The target is a restriction endonuclease from Aureimonas phyllosphaerae.

Target sequence: MPSDLNLNLDRVTAALRSRRMPVDTEARLQAEIGAVLADMGIPVTAEYRLDQRNRIDFFADGIGIEAKIGGGRLSVWRQLERYAAFPSITALVLVGTVAVPSSISTCGGKPFRHVSVGAGWL

Starting binder: HEREWNELFRRWLALEATGDRRAARRAARLIDRWADAILAGDREGARRLLRRLRRFFRDHFSA

Folding the sequences together gives this model.
């Protein structure tokens, strides 16, 4: 099945940005992300295991999606860089309140998108 | 403050690339404290933390 990774990434990112996201818990944020992906009809795996020690919140056609509320900004970035090293990951999306500078569009050499929700600009 | 955030993030990335994980973790903690001070409106605390971070990076990359 031919698909354009950039087109799918843009569609996923836009859909997530258009949805009002709960920011009170990561579980609620994850549930709403799952609902967005389901509404788009994208086959998604929740709690996708990259290896014995690494699991990402959602995986859809090479796109890894991680939900974060709170936590260290740079420790989250290191987590994303670890995920980017897996061959199955072709792009990454961070959704939540944890900030990344707006100029950043790659992580570990792979396309990266940030969906900032709530007051998470810094 | 976006310019300062970009500066600190890029310097932290450079530090991570050296492989000095202890220094990188220390810098990350200070950056988080700086950001929290900004968000809390603690201007003096944020200024002190930014000076400390700039000195920390200068010492690491100059020595």

All structures and binding effects here are predictions from computer models, not measurements.

Problem. Does W5R/L13I make the starting design a better predicted binder?

Solution. No, a worse one. In the binder's first helix, W5 lies against target R73, A99, V100, P101 and L122. Arginine keeps only A99 of these, finding W121 and a hydrogen bond to S102 instead. Binder position 13 stays marginal. The pose shifts, and the second helix loses its hold on target L122. Giving up a broad aromatic surface is the likelier cost.

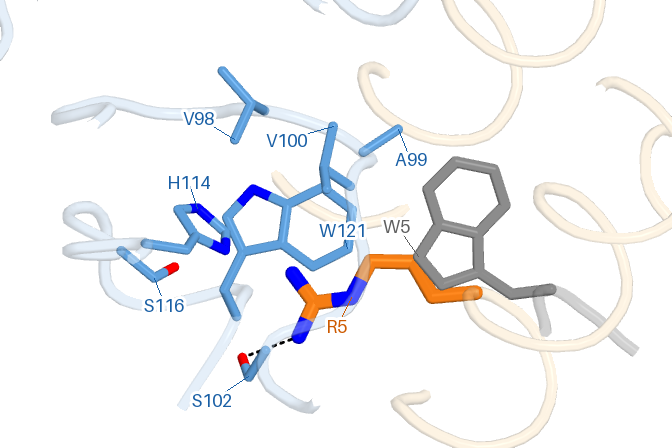
W5R near target A99, S102 and W121, with the old side chain gray, the new one orange and target residues blue. These views use one predicted model apiece and draw its polar contacts as dashes; the text counts only contacts that most of the models share.

Problem. Would the E2I/W12D mutant be expected to bind less well than the running best, still the starting design?

Solution. Yes, far less well. Binder E2 hydrogen-bonds to target S102, and W12 covers target L74, W77 and R78. The mutant cannot be placed with confidence, so its contacts are unknown. A small, charged aspartate plausibly makes a poor cover for that largely nonpolar patch.

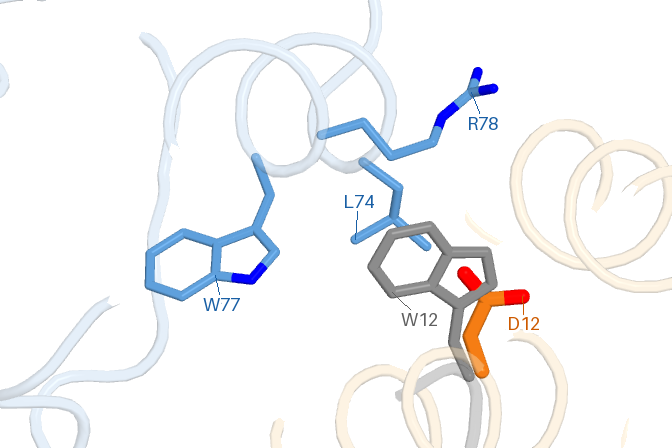
W12D laid onto the earlier design's pose, with target L74, W77 and R78.

Problem. Weaker or stronger, by prediction: the binder with F9Y/L13R?

Solution. Stronger, and it becomes the running best. Binder F9 rests on target L74, W77, P101 and I104. In a shifted pose, Y9 meets W77, R78 and E81, hydrogen-bonding to E81. Where L13 only grazed the target, R13 forms a salt bridge with E81, despite lying against the like-charged R78. Binder E2 moves to target I104, S105 and T106. Both new side chains suit a carboxylate, which probably explains the gain.

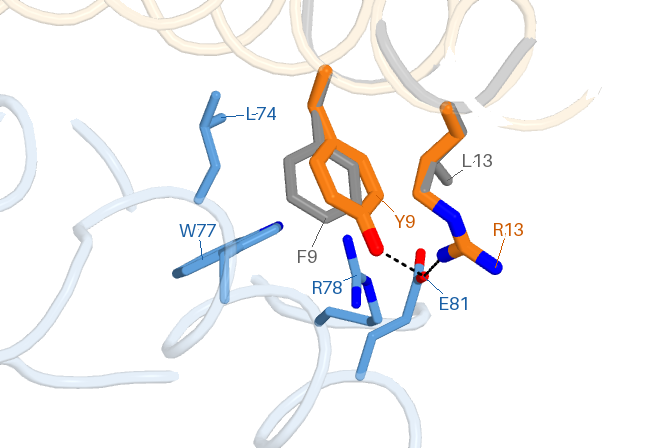
F9Y/L13R with target L74, W77, R78 and E81, the old binder laid onto the new pose.

Problem. Can E2S/E16Y be regarded as beneficial for modelled engagement of the target?

Solution. No, it is highly detrimental. Binder E2 touches target I104 and hydrogen-bonds to the backbone and side chains of S105 and T106. Serine, apparently too short for this, bonds only to the S103 backbone. Farther along the helix, Y16 merely brushes target R78, with which E16 forms a salt bridge. The two losses cannot be separated here.

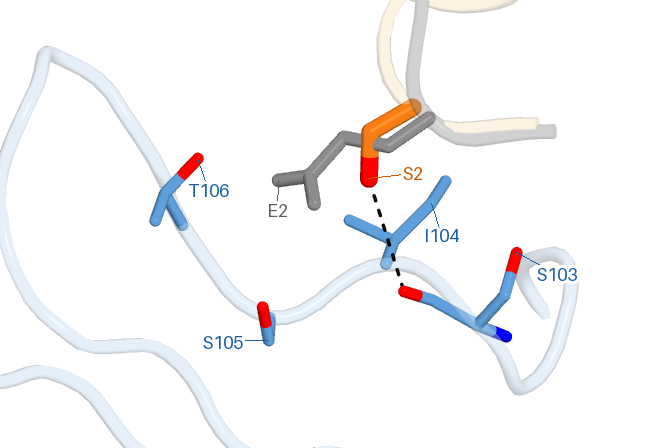
E2S beside target S103, I104, S105 and T106.

Problem. Does E2S/D32N improve predicted binding?

Solution. No, it makes it much worse. Serine again gives up the bonds to target S105 and T106. In the binder's second helix, N32 still hydrogen-bonds to target R73 but lacks the charge for aspartate's salt bridge. Binder Y9 and R13 also lose their polar links to target E81. With E2S common to both recent setbacks, suspicion falls on it, though D32N may contribute.

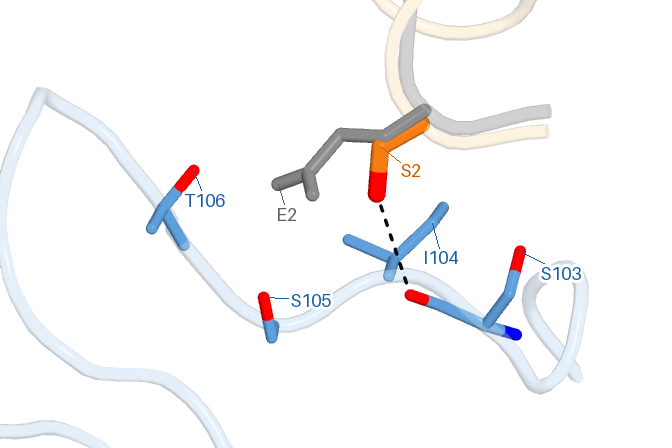
E2S and the target loop from S103 to T106.

Problem. Would the R13Q/L39A mutant bind less well than the running best in the models?

Solution. Yes, much less well. Neutral Q13 only skims target E81, losing arginine's salt bridge and its contact with R78. Binder L39 sits against target A99, V100 and P101, whereas alanine makes no lasting contact. A charge pair and a hydrophobic contact disappear together, and either could matter.

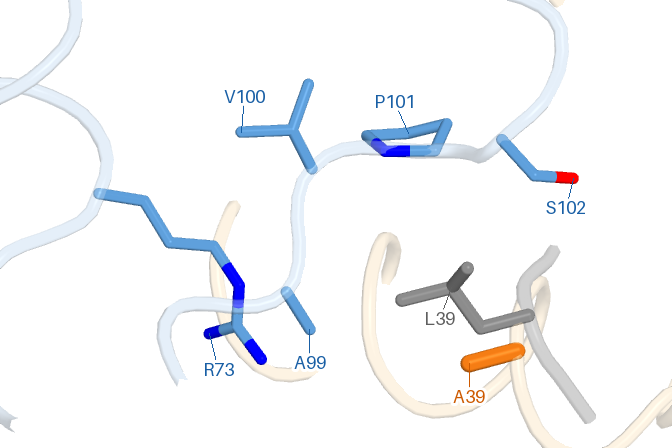
L39A near target A99, V100 and P101.

Problem. Is the binder with D36L/L39F predicted to be weaker or stronger?

Solution. Much weaker. Binder L36 touches target R73 without aspartate's salt bridge, and F39 meets the same A99, V100 and P101 as leucine. Nearby, the backbone of binder D32 loses its hydrogen bond to R73, and A35 leaves target P101. The bulkier ring may unsettle this helix, but the contacts do not fully explain so large a drop.

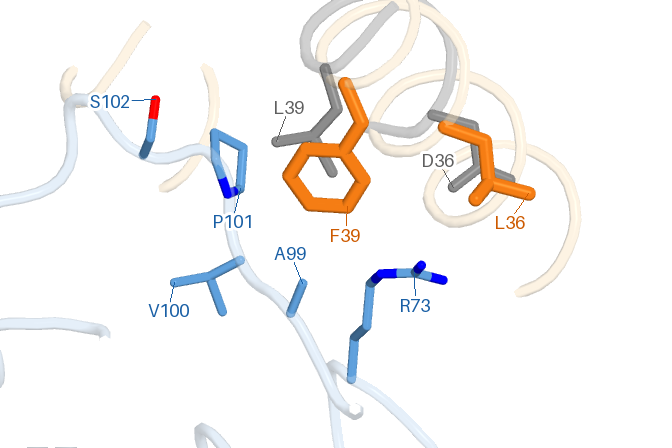
D36L/L39F with target R73, A99, V100 and P101.

Problem. Can A35V/L53A be expected to benefit engagement of the target?

Solution. Yes, and both mutations are carried forward. Binder A35 touches target R73 and P101, and valine reaches V100 as well. Binder W5 also gains V100, while W34 and L39 ease off P101. Position 53, in the third helix, has no steady target contact before or after. A snugger hydrophobic fit at 35 is the likelier cause, although L53A could act indirectly.

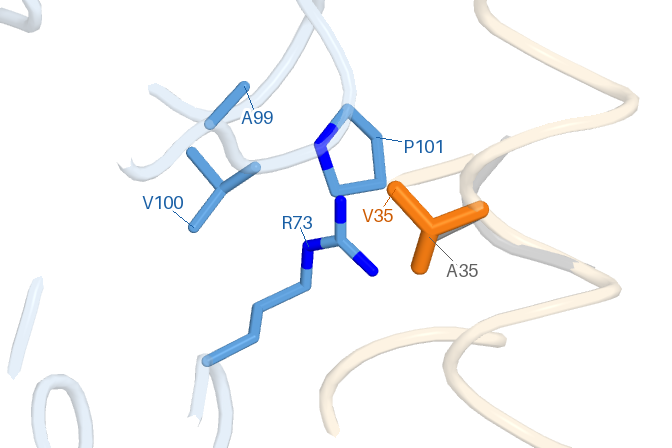
A35V facing target R73, V100 and P101.

Problem. Does E2R/D36P give a better binder in the models?

Solution. No, a worse one. Binder R2 stays against target I104 and bonds to S103 through its own backbone, but glutamate's hydrogen bonds to S105 and T106 are gone. An arginine side chain donates hydrogen bonds where glutamate accepts them, a likely mismatch. P36 drops the salt bridge to target R73, and proline may also strain the helix.

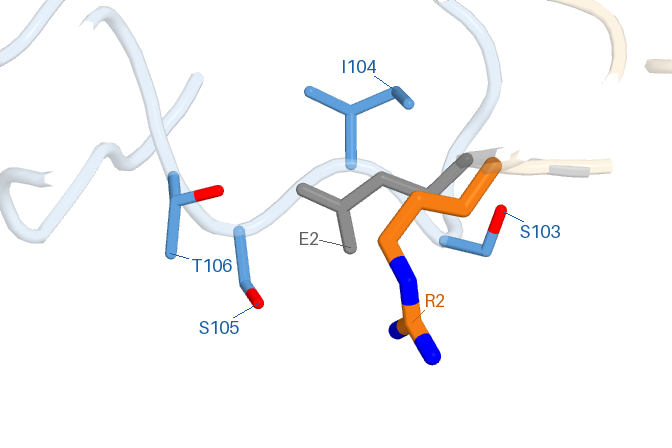
E2R alongside target S103, I104, S105 and T106.

Problem. Is the H1L/R13Y mutant predicted to bind less well than the running best?

Solution. Yes, by a wide margin. At the binder's N-terminus, H1's backbone hydrogen bond to target S103 gives way to a leucine contact with P101. Y13 still leans on target R78 but cannot form the salt bridge with E81. As with R13Q, losing this positive charge accompanies a steep fall, suggesting that contact with R78 is not enough.

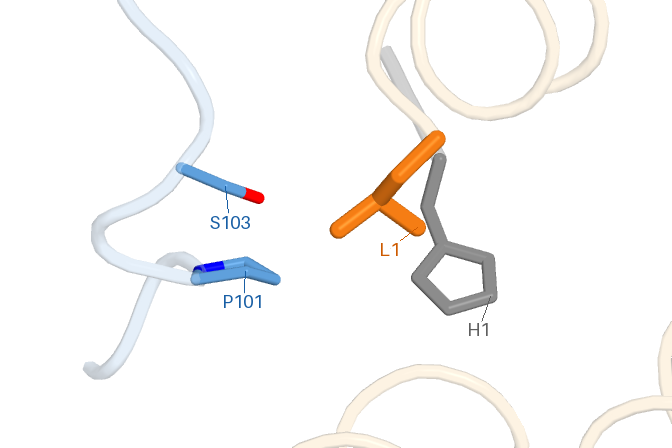
H1L near target P101 and S103.

Problem. Weaker or stronger, as computed: the binder with D36H/L39R?

Solution. Weaker. Binder H36 hardly reaches target R73, so aspartate's salt bridge is lost. R39 engages more than the now loosely placed leucine, touching target A99 and hydrogen-bonding to the V100 backbone. However, the backbone of binder D32 loses its bond to R73. Removing a negative charge and adding a positive one near that arginine may be unfavorable.

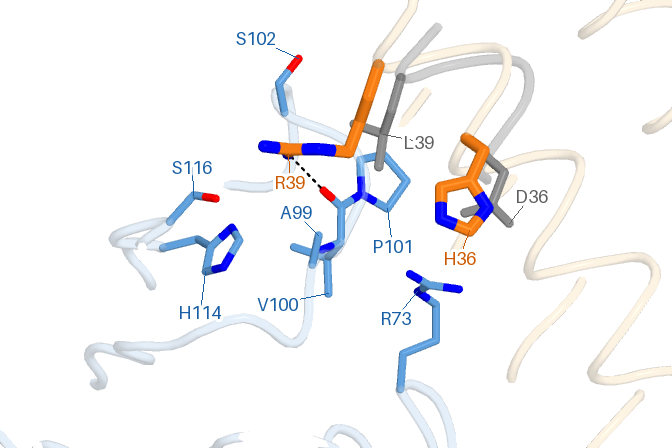
D36H/L39R with target R73, A99 and V100.

Problem. Do the models regard Y9F/V35A as beneficial for engaging the target?

Solution. No, as strongly detrimental. Lacking the hydroxyl, binder F9 loses the hydrogen bond to target E81 and the contact with R78, settling on L74 and W77. A35 keeps target R73 but no longer reaches V100 or P101. Each mutation undoes part of an earlier gain, which supports Y9 and V35 as a pair without ranking them.

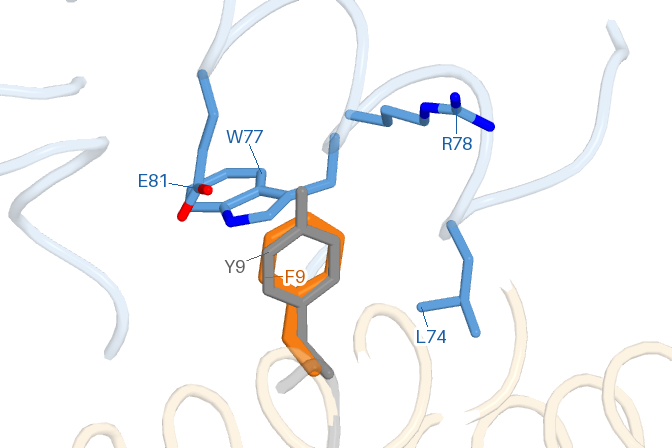
Y9F among target L74, W77, R78 and E81.

Problem. Does E2Q/D36M make this a better predicted binder?

Solution. No, it is about the same, and the running best is unchanged. Binder Q2 preserves glutamate's contact with target I104 and its hydrogen bonds to S105 and T106, so length and hydrogen bonding seem to matter more than charge. M36 gives up the salt bridge to target R73. Unless Q2 compensates, that bridge is dispensable, and the earlier setbacks involving position 36 probably owe more to the particular replacements or their partner mutations.

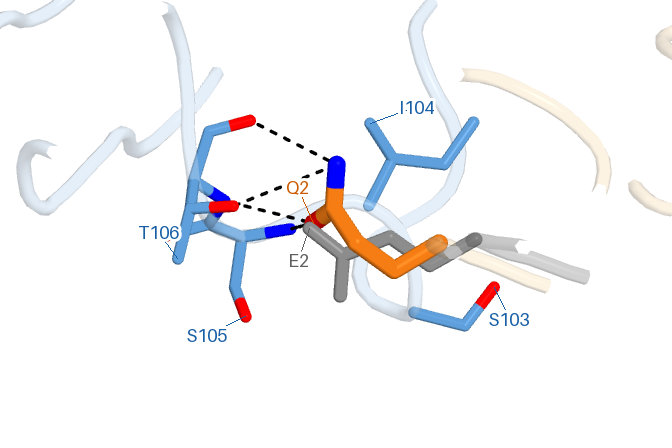
E2Q next to target I104, S105 and T106.

Problem. Would the H1S/D32E mutant be expected to bind less well than the running best?

Solution. Yes, less well. Binder S1 loses histidine's backbone hydrogen bond to target S103. E32 keeps the salt bridge with target R73 and bonds to that residue's backbone, but the bond from the binder's own backbone disappears. Binder W5 also slips off target V100 and P101. The longer acid may fit less neatly, though its effect is not isolated.

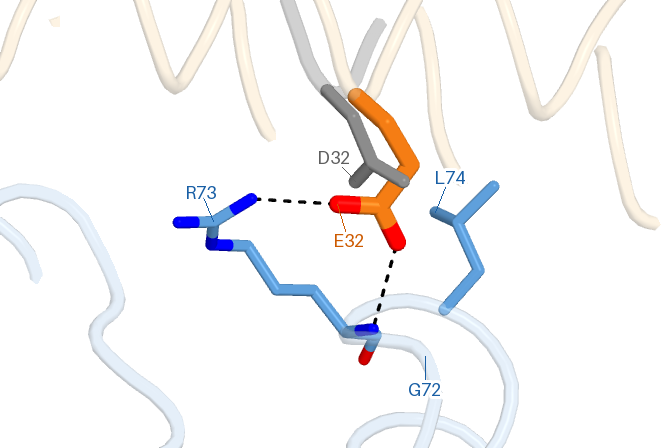
D32E beside target G72, R73 and L74.

Problem. Weaker or stronger in the models: the binder with A28E/I31F?

Solution. Stronger, so this is the new running best. Binder A28 scarcely meets target L74. Glutamate lies against G72 and L74 and hydrogen-bonds to the backbone of L74 and S75 and to the S75 side chain. These residues begin a target helix, where exposed backbone NH groups typically welcome a carboxylate. Binder F31 keeps isoleucine's contact with L74 and adds R73. Both mutations plausibly help.

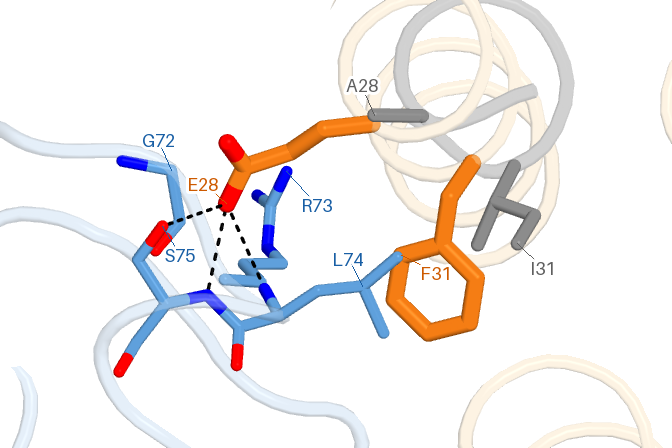
A28E/I31F with target G72, R73, L74 and S75.

Problem. Can E28Q/D32Q be considered beneficial for predicted engagement?

Solution. No, it is very detrimental. Binder Q28 still touches target L74 but makes none of glutamate's hydrogen bonds. Q32 loses both the salt bridge and the hydrogen bonds to target R73. Unlike at position 2, amides appear to be poor stand-ins here, probably because an arginine and the start of a helix both favor negative charge.

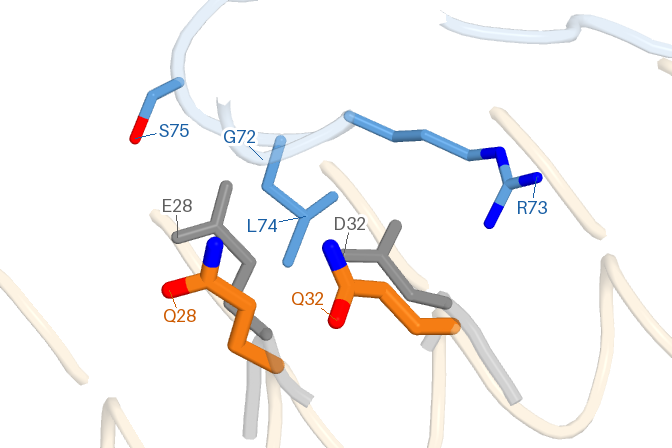
E28Q/D32Q opposite target G72, R73, L74 and S75.

Problem. Does N6G/E16L improve the binder's computed affinity?

Solution. No, it makes little difference, and neither mutation is kept. Binder N6 only grazes target W77, so glycine has little contact to lose. L16 gives up glutamate's salt bridge and close contact with target R78. That bridge therefore looks expendable, which points further toward E2S as the trouble in E2S/E16Y.

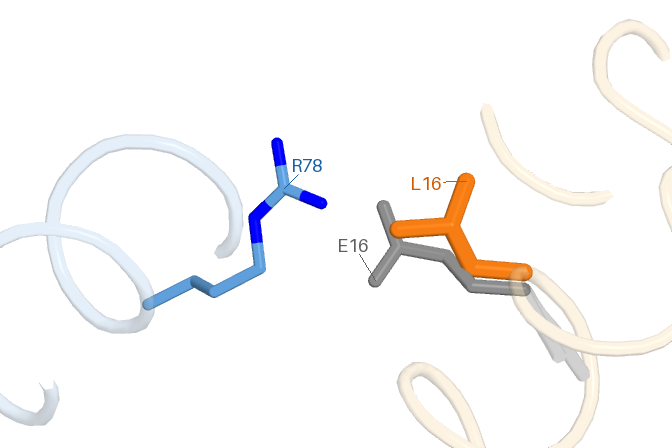
E16L near target R78.

Problem. Would the W12V/F31L mutant be predicted to bind less well than the running best?

Solution. Yes, far less well. Both smaller side chains still touch target L74, but binder V12 loses tryptophan's contact with R78, and L31 loses phenylalanine's with R73. Binder E28 also loses target G72 and its bond to the L74 backbone. The large rings seem to bridge from L74 to the neighboring arginines in a way these aliphatic residues cannot.

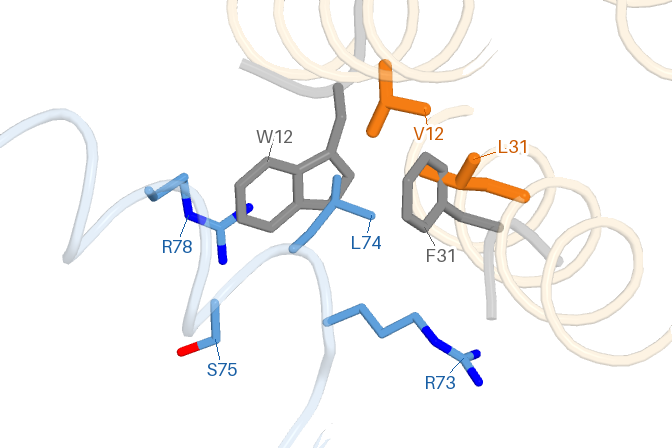
W12V/F31L with target R73, L74, S75 and R78.

The best design overall carries F9Y/L13R/A28E/I31F/A35V/L53A. It is predicted to bind far better than the starting design, with a confidently modelled interface.

Final binder: HEREWNELYRRWRALEATGDRRAARRAERLFDRWVDAILAGDREGARRLLRRARRFFRDHFSA

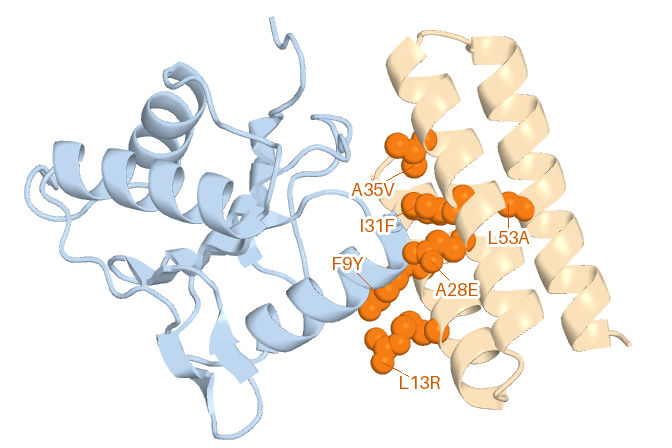
The whole final complex, with the target pale blue, the binder pale orange and side chains that differ from the start as orange spheres.

Since mutations came in pairs, each position's role is an inference. On the binder's first helix, the predictions favor a long hydrogen-bond acceptor, glutamate or glutamine, at 2 for target S105 and T106. They favor tryptophan at 5 against target R73, W77, V100 and I104, and at 12 against L74 and R78. Target E81 is best met by tyrosine at 9 and arginine at 13.

On the second helix, they favor glutamate at 28 for target L74 and S75, phenylalanine at 31 against R73 and L74, and aspartate at 32 for R73. Valine at 35 and leucine at 39 give moderately sized hydrophobic contacts with the target's A99 to P101 loop. The salt bridges from binder E16 and D36 appear less important.

The predictions argue against shrinking the aromatic side chains, neutralizing binder R13 or the E28 and D32 pair, putting serine, isoleucine or arginine at 2, and replacing L39 with alanine, phenylalanine or arginine.